Designing an antibody against a MerR family regulator

Our target is a MerR family transcriptional regulator from Bacillales, possibly just one domain of it: MFRIGDFSKLAQISVRMLRHYDKLALIKPVKIDATTGYRYYEARQLEDVERIRELQSMGFSLKEIKWIFEQSDEKQALFFAL

We start from this antibody Fv, with its heavy chain (HC) and light chain (LC) each numbered sequentially: VH: QVQLVQSGAEVKKPGSSVKVSCKASGGSSDDYGISWVRQAPGQGLEWMGWISIPDGRANYAQKFQGRVIITADESSNTAYMELNSLKSEDTAVYYCAKRREVPLPLLLDLPGLALDIWGQGTMVTVSS VL: DIVLTQTPLSLPVSLGDQASISCRSSQSLLNSNGNTFLHWYLQKPGQSPKLLIYKVSNRFSGVPDRFSGSGSGTDFTLKISRVEAEDLGVYFCSQNRDLARSTFGAGTKLELK

Predicted starting complex, target first:
């Protein structure tokens, strides 16, 4: 597991944007320490960041991307096959 | 309605830089992509690059790689295009453009994602 | 980058003529799910470009039915069945097969003889 600062460096995305993804429920930390409040992420979430970036590069907003991720796998594939 | 409002015309000397602003207003979006397209007098349109407003990630046309810097200020919904080492052939109208948002269920129709919202253009004249 | 070649660069017409403008792509614009992101714009003097046709053949809102687009792969055509005075200007084809990255043709000036 990675603290948000380390995950930010690995994913090449700002801590501010990771907190924004958390607020939008696009990517949530896998653990929040109850005592310290530290947010932790896993390496497999790097793929989630990459999928968001791909859809953003196609011109979709984060609101639209959240809606796309709420669709079935079949429907999501329509957007990634573009 | 979303509107793109650009900064005013500029006259620059060769070797200097210009920074054009593009503010999105009248919409509710706090994130979107902005493309920059220029047009020299009597000539066609050239796509220069694109940026995501909240993310600040930019992508550039190969021709402009290394000379153009596209940035954003998410707090003001404003994108900027800076072109360095200006030459007389950089004299052009510079446009920002974006696609409009669609109602979310209509995303499944795979809209064309064409640039259909354009700023008014900013004339940049490079002369000695 | 994908290069779009428009022909002709200048198209003199009389009002009421049919006009036809060609756009040829250096690479196929067809993606694996059957979409083709090839668009047409009209730019009148002193104005920003305005979208006419998106995804080859779809007329944008408010565009008269005398405008039609066709084509596939690398070859695309814009037709105007009966040219009116308001149709004069420069027409551009554009592609964004990779969505974020766009290119434009050099333009075709539709003008009176």
């Amino acid at each position: 597991m990675f603290r948000i600062g380390d995950f930010s460096k690995l994913a090449q995305i700002s801590v501010r944007m990771l907190r924004h993804y958390d607020k939008l429920a696009l990517i949530k930390p896998v653990k929040i320490d109850a005592t310290t409040g530290y947010r932790y992420y896993e390496a497999r979430q790097l793929e989630d960041v990459e999928r968001i970036r791909e859809l953003q590069s196609m011109g979709f907003s984060l609101k639209e991307i959240k809606w796309i991720f709420e669709q079935s796998d079949e429907k999501q594939a329509l957007f990634f096959a573009l | 309605q979303v509107q793109l409002v650009q900064s005013g015309a500029e006259v620059k000397k060769p070797g200097s830089s210009v920074k054009v602003s593009c503010k999105a207003s009248g919409g509710s979006s706090d994130d979107y992509g902005i493309s920059w397209v220029r047009q020299a007098p009597g000539q066609g349109l050239e796509w220069m690059g694109w940026i995501s407003i909240p993310d600040g990630r930019a992508n550039y046309a190969q021709k402009f790689q290394g000379r153009v810097i596209i940035t954003a200020d998410e707090s003001s919904n404003t994108a900027y295009m800076e072109l360095n080492s200006l030459k007389s052939e950089d004299t052009a109208v510079y446009y920002c453009a974006k696609r409009r948002e669609v109602p979310l269920p209509l995303l499944l129709d795979l809209p064309g994602l064409a640039l259909d919202i354009w700023g008014q253009g900013t004339m940049v004249t490079v002369s000695s | 980058d994908i290069v779009l070649t428009q022909t002709p660069l200048s198209l003199p017409v009389s009002l009421g003529d049919q006009a036809s403008i060609s756009c040829r792509s250096s690479q196929s614009l067809l993606n694996s799910n059957g979409n083709t992101f090839l668009h047409w714009y009209l730019q009148k003097p002193g104005q920003s470009p305005k979208l006419l046709i998106y995804k080859v053949s779809n007329r944008f809102s408010g565009v008269p039915d005398r405008f039609s687009g066709s084509g596939s792969g690398t070859d695309f055509t814009l037709k105007i069945s009966r040219v009116e005075a308001e149709d004069l200007g420069v027409y551009f084809c554009s592609q964004n097969r990779d969505l974020a990255r766009s290119t434009f043709g050099a333009g075709t000036k539709l003008e009176l003889k």

Every structure and binding outcome here is computed, and none is measured at the bench.

Let's begin with HC S28T, in CDR-H1, where the serine makes no lasting contact with the target. Compared with the starting design, this change is predicted to leave affinity about where it is. Threonine finds no partner either, so its extra methyl probably has nothing to do. The start remains our working design.

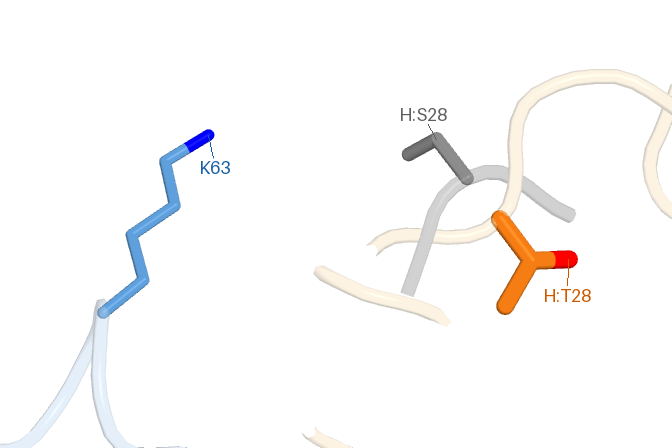
HC S28T is shown with target K63, with the old side chain in gray, the new one in orange and the target in blue. Each close-up shows one of several predicted models, with close polar atoms joined by dashes; only those that persist from model to model count as bonds in the text.

Now take HC S28G with two CDR-H3 changes, L104F and L110F. L104 rests against target E64 and W67, and L110 against target F79 and L82. With these changes, the complex is expected to form about as readily. G28 touches nothing, while F104 additionally reaches target K63 and F110 target L78. The rings seem to fit without a net benefit, and we leave them behind.

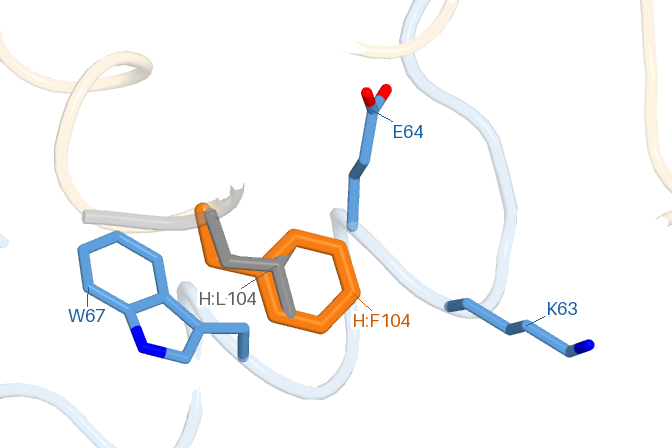
HC L104F is shown with target K63, E64 and W67.

The next mutant combines HC I34V, HC P54A and LC A100P. I34 is out of contact, P54 in CDR-H2 leans on target M17, and A100 in CDR-L3 grazes target S57 and M58. Honestly, in the prediction this looks like an improvement. V34 stays out of contact, A54 makes a backbone hydrogen bond to target R16, and P100 settles against target S57, which also gains a hydrogen bond from HC R57. Removing one proline may let CDR-H2 adjust while adding another steadies CDR-L3, though we can't divide the credit. This becomes the working design.

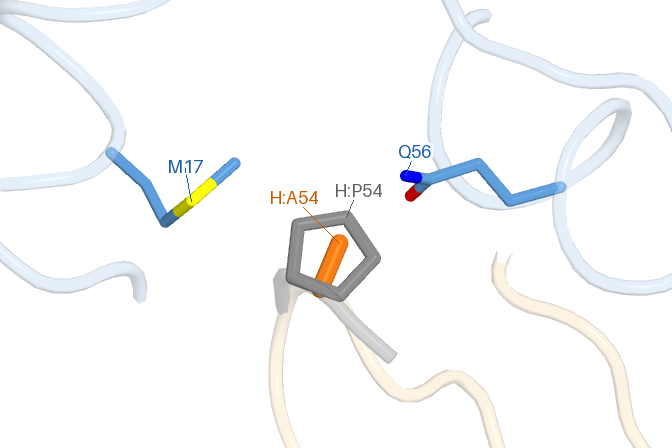
HC P54A is shown with target M17 and Q56.

Next is LC L99K alone, replacing a CDR-L3 leucine that lies against target M58. The binder is now predicted to bind more readily. Lysine keeps that contact and adds a hydrogen bond to the backbone of target L82. Meanwhile HC L113 meets target M58, and LC N31 bonds to the backbone of target A81. Lysine probably suits this spot because it offers both a greasy stem and a polar tip. We carry it forward.

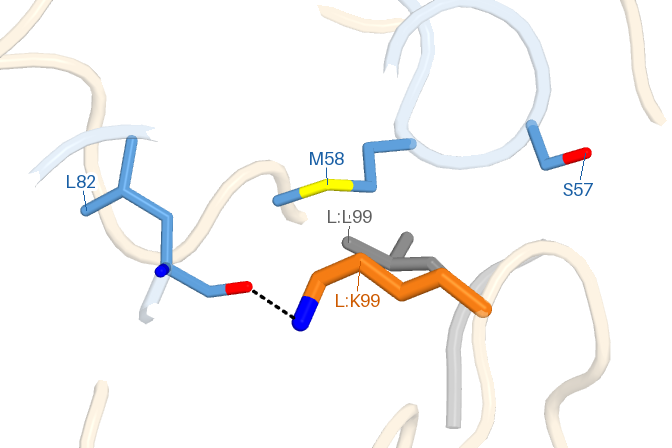
LC L99K is shown with target S57, M58 and L82.

Consider HC S52H, HC L110Q and LC K99L. S52 in CDR-H2 only brushes target Q56, L110 now just brushes target F60, and K99 holds target M58 and L82. Against the working design, this set is predicted to reduce affinity. H52 hydrogen-bonds to target Q56 and rests on it, Q110 has no stable partner, and L99 keeps only target M58. Losing the lysine's bond is a plausible cause, given what we just saw. The working design stands.

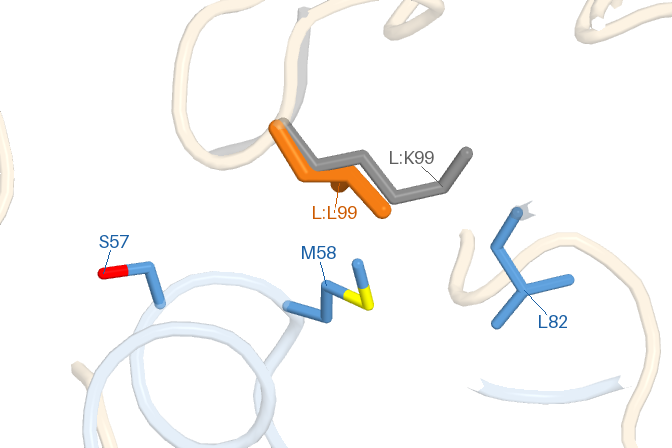
LC K99L is shown with target S57, M58 and L82.

Here we have HC S52V, R99Y and L113Y. S52 skims target Q56. In CDR-H3, R99 forms a salt bridge with target E64 and a hydrogen bond to the backbone of G59, while L113 sits against target M58, F60 and L82. With these changes, the complex is predicted to form far less readily. No reliable placement emerges, so we have no new contacts to read. Tyrosine cannot replace the arginine's charge and may crowd the leucine's space, but those are inferences. We drop the mutant.

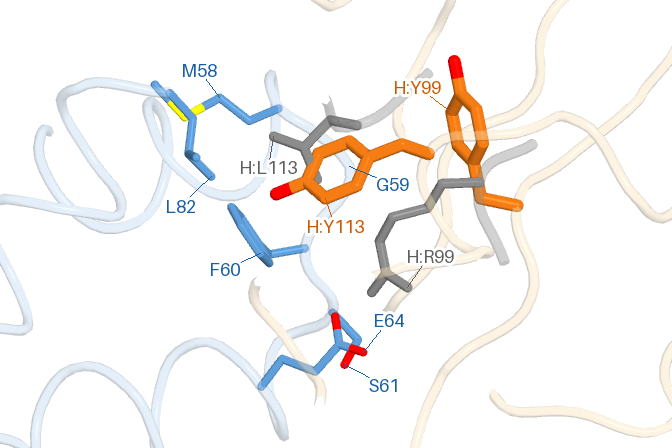
HC L113Y and R99Y are shown with target M58, G59, F60, S61, E64 and L82.

Then come HC R99G, HC L107F and LC K99R. HC R99 and LC K99 make the bonds we've described, and L107 in CDR-H3 nestles among target F60, E64, W67, I68 and F79. This mutant looks like a large step backward in the prediction, so we discard it. Again the binder's position is uncertain. Both mutants lacking HC R99 behave this way, which suggests its salt bridge matters, though each carries other changes.

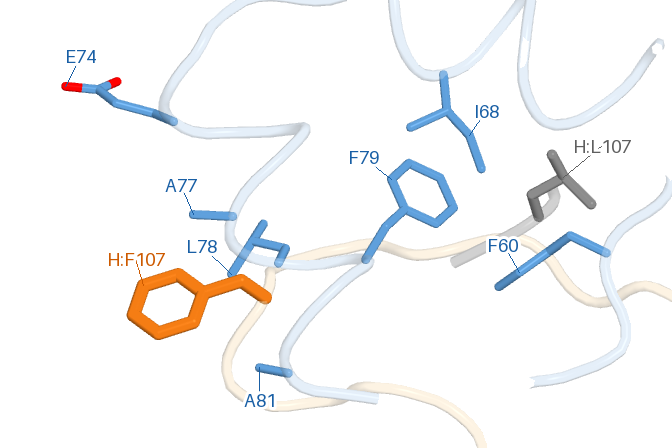
HC L107F, overlaid on the earlier design's pose, is shown with target F60, I68, E74, A77, L78, F79 and A81.

Let's try HC P105E, HC L108F and LC P100A. In CDR-H3, P105 grazes target W67 and L108 lies along target K75, L78 and F79, while LC P100 rests on target S57. The binder is now expected to bind much less readily. F108 adds target W67, but E105 and A100 make only glancing contact. The hydrogen bonds from HC R57 to target S57 and LC N31 to target A81 disappear, as does HC L113's contact with target F60. Removing two prolines may loosen the loops, or the ring may displace them. We keep none of it.

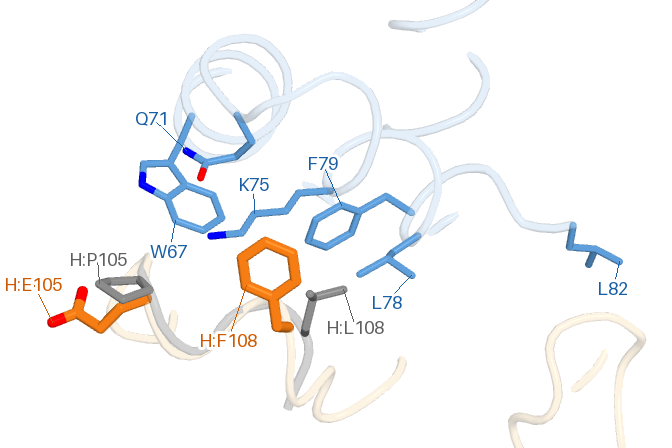
HC L108F and P105E are shown with target W67, Q71, K75, L78, F79 and L82.

HC L108I changes only that leucine beside target K75, L78 and F79. It is predicted to roughly preserve affinity. Isoleucine lets go of K75 but keeps L78 and F79, suggesting that the hydrophobic pair is what counts. We stay with leucine.

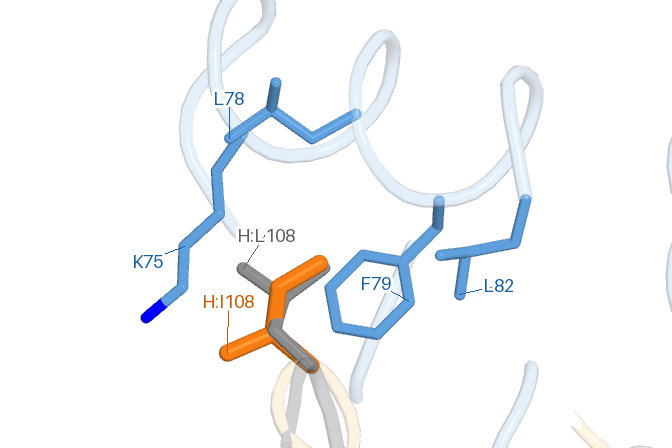
HC L108I is shown with target K75, L78, F79 and L82.

Now HC S52H and L110Q return, this time with LC F37L. S52 and L110 lightly touch target Q56 and F60 respectively, and F37 in CDR-L1 leans on target L82. With this trio, the complex is predicted to form more readily. H52 lies against target Q56 and hydrogen-bonds to the backbone of F60, Q110 only skims F60, and L37 loses contact. HC A54 gains target L62 and HC R99 gains target F60, while HC L108 leaves target K75. Histidine's reach may help, as may keeping LC K99 this time, but no change is isolated. This is our new working design.

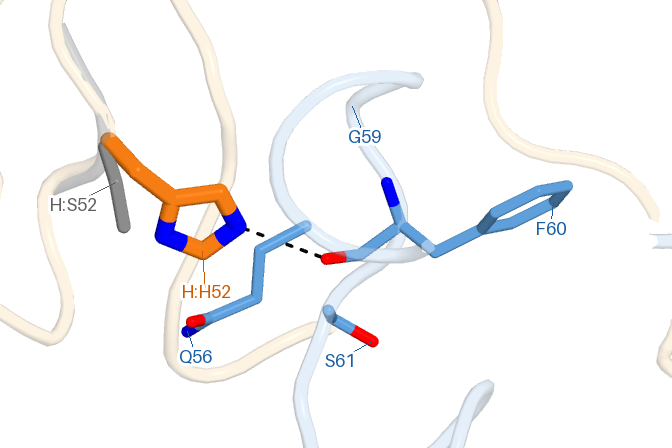
HC S52H is shown with target Q56, G59, F60 and S61.

What about HC L108F by itself? The leucine now touches target L78, F79 and L82. Honestly, the prediction makes this look like a step backward. Phenylalanine keeps L78 and F79 but loses L82. A flat ring probably fits this patch less well than a compact, branched chain, so leucine stays.

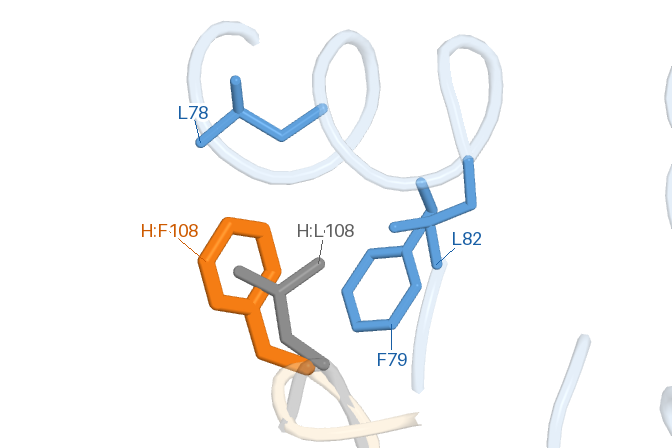
HC L108F is shown with target L78, F79 and L82.

Take HC H52E, HC A54I and LC K99L. H52 engages target Q56 and F60, A54 target R16 and L62, and K99 target M58 and L82. The binder is now predicted to bind less readily. E52 loses the bond to target F60, L99 loses the bond to target L82, and I54 trades target L62 for M17. HC L108 and L113 also shed contacts, although HC E101 gains target S61 and E64. The two missing backbone bonds are likely contributors, and we set this mutant aside.

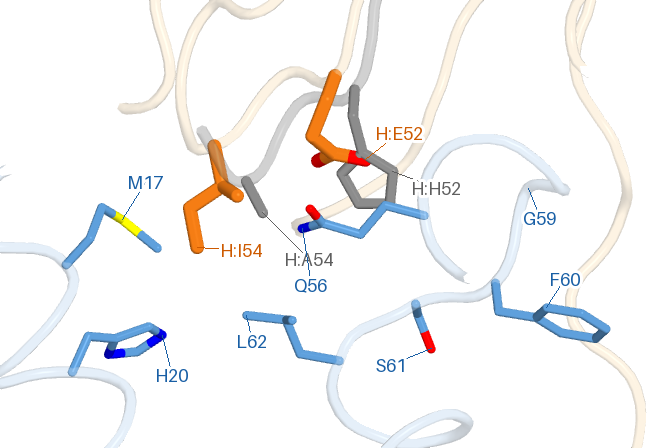
HC A54I and H52E are shown with target M17, H20, Q56, G59, F60, S61 and L62.

Another mutant brings together HC H52L, HC L104V and LC P100H. H52 holds target Q56 and F60, L104 lies on target E64 and W67, and P100 on target S57. Relative to the working design, it is predicted to reduce affinity sharply, and no dependable arrangement emerges. Leucine cannot make histidine's side-chain bond, valine has less reach, and histidine lacks proline's rigidity, so any could be responsible. The working design is unchanged.

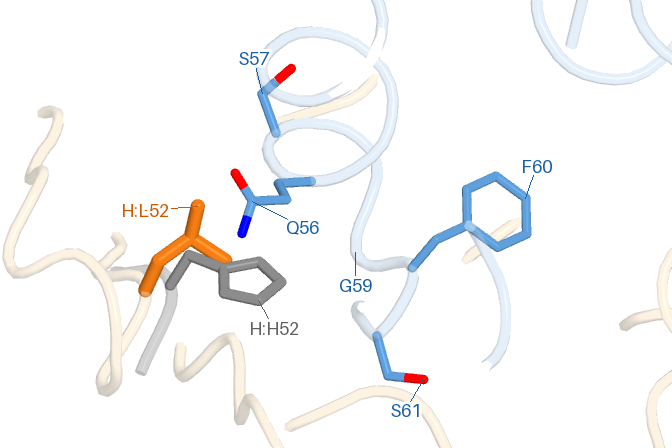
HC H52L is shown with target Q56, S57, G59, F60 and S61.

Now we isolate LC K99L, replacing the lysine that touches target M58 and bonds to L82. With this change, the complex is expected to form less readily. Leucine keeps only M58, and the effects spread: HC H52 moves its hydrogen bond from target F60 to Q56, HC A54 swaps target L62 for M17, and HC E101 replaces HC D31 at target S61. The lysine seems to help position the whole binder, and its loss could explain both earlier combinations containing K99L. We keep it.

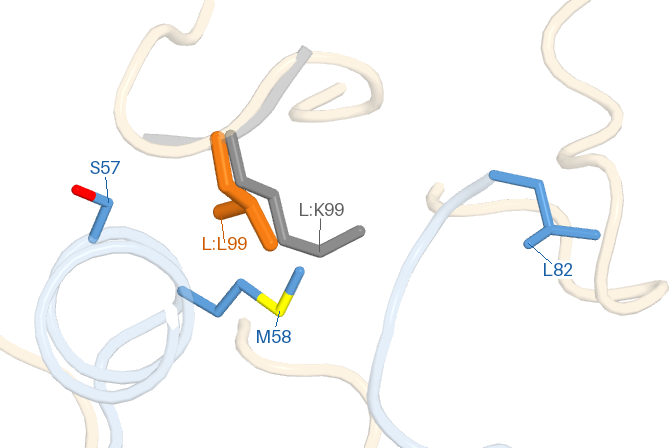
LC K99L is shown with target S57, M58 and L82.

Next we have HC G33S, L107F and L108T. G33 in CDR-H1 skims target G59, L107 sits in the patch around target F60 and W67, and L108 covers target L78, F79 and L82. In the prediction, this looks like a major step backward. S33 and F107 keep their predecessors' partners, but T108 merely brushes target K75. Contacts with target R53, S61 and L62 are lost, and HC E101, now bonded to target S61, comes near the similarly charged target E64. Threonine may be too small and polar for its patch, though the other changes could contribute. We pass on it.

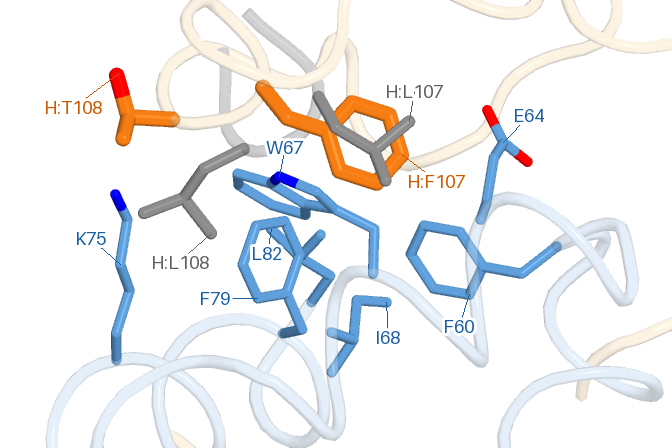
HC L107F and L108T are shown with target F60, E64, W67, I68, K75, F79 and L82.

Consider HC S29V, L108R and L113I. S29 in CDR-H1 grazes target S61 and E64, L108 covers target L78, F79 and L82, and L113 meets target M58, F60 and L82. The binder is now predicted to bind far less readily. V29 is out of contact, I113 only brushes target L82, and R108 keeps target F79 while placing its positive charge beside target K75. HC R57 also loses its bond to target S57. Repulsion and thinner hydrophobic packing probably both cost something, and we don't adopt it.

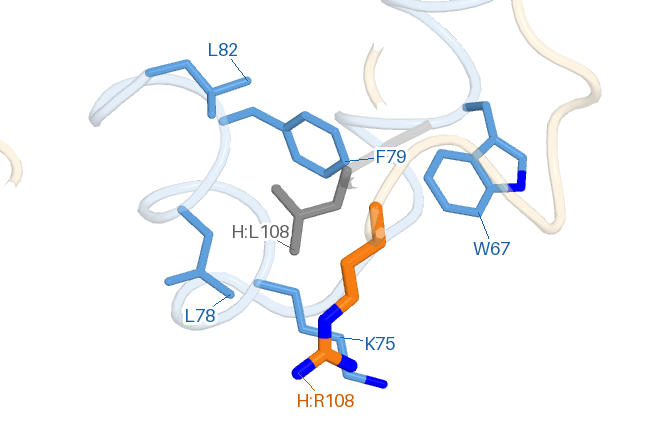
HC L108R is shown with target W67, K75, L78, F79 and L82.

Take HC P105L, L107I and L108Q. P105 skims target W67, L107 fills the patch beside it, and L108 spans target L78, F79 and L82. Compared with the working design, these changes are predicted to reduce affinity greatly. L105 and I107 retain the old partners, but Q108 holds only target F79. LC N31 loses its bond to target A81, and HC E101 again nears target E64. A polar amide on a greasy surface is a likely problem, perhaps compounded by losing the proline. This mutant is left behind too.

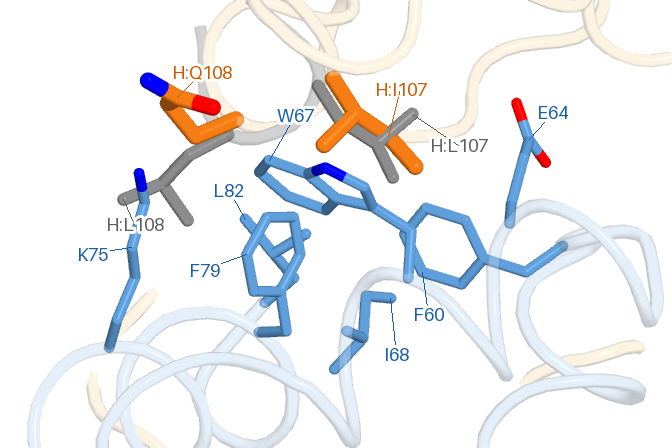
HC L107I and L108Q are shown with target F60, E64, W67, I68, K75, F79 and L82.

So the best design carries HC I34V, S52H, P54A and L110Q with LC F37L, L99K and A100P. It has a confidently modelled interface and is predicted to bind far better than the start: VH: QVQLVQSGAEVKKPGSSVKVSCKASGGSSDDYGVSWVRQAPGQGLEWMGWIHIADGRANYAQKFQGRVIITADESSNTAYMELNSLKSEDTAVYYCAKRREVPLPLLLDQPGLALDIWGQGTMVTVSS VL: DIVLTQTPLSLPVSLGDQASISCRSSQSLLNSNGNTLLHWYLQKPGQSPKLLIYKVSNRFSGVPDRFSGSGSGTDFTLKISRVEAEDLGVYFCSQNRDKPRSTFGAGTKLELK

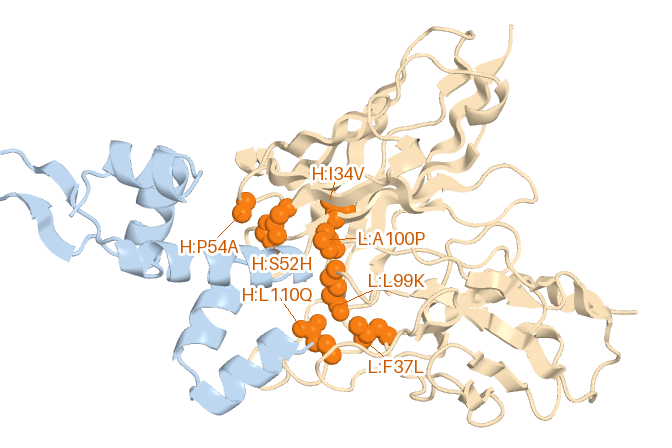
The whole final complex is shown with the target in pale blue, the binder in pale orange and the side chains that differ from the start as orange spheres.

What does this target want? The predictions favor leucines at HC 104, 107, 108 and 113, covering the largely hydrophobic surface of target M58, F60, W67, I68, L78, F79 and L82. HC 108 is the best tested: leucine or isoleucine serves, phenylalanine does worse, and polar or charged residues appear only in much poorer combinations.

Around that surface, they favor polar side chains that reach the target's backbone. The clearest is LC K99, bonding to target L82, although that residue ends our sequence and could look different in a longer protein. HC R99, bonding to target G59 and pairing with E64, and HC H52, bonding to target F60, are supported only by combined changes, as are a small alanine at HC 54 and a proline at LC 100.

The predictions argue against leucine at LC 99 and, more tentatively, against removing HC R99 or putting like charges beside target K75 or E64. Extra bulk alone brings no expected gain.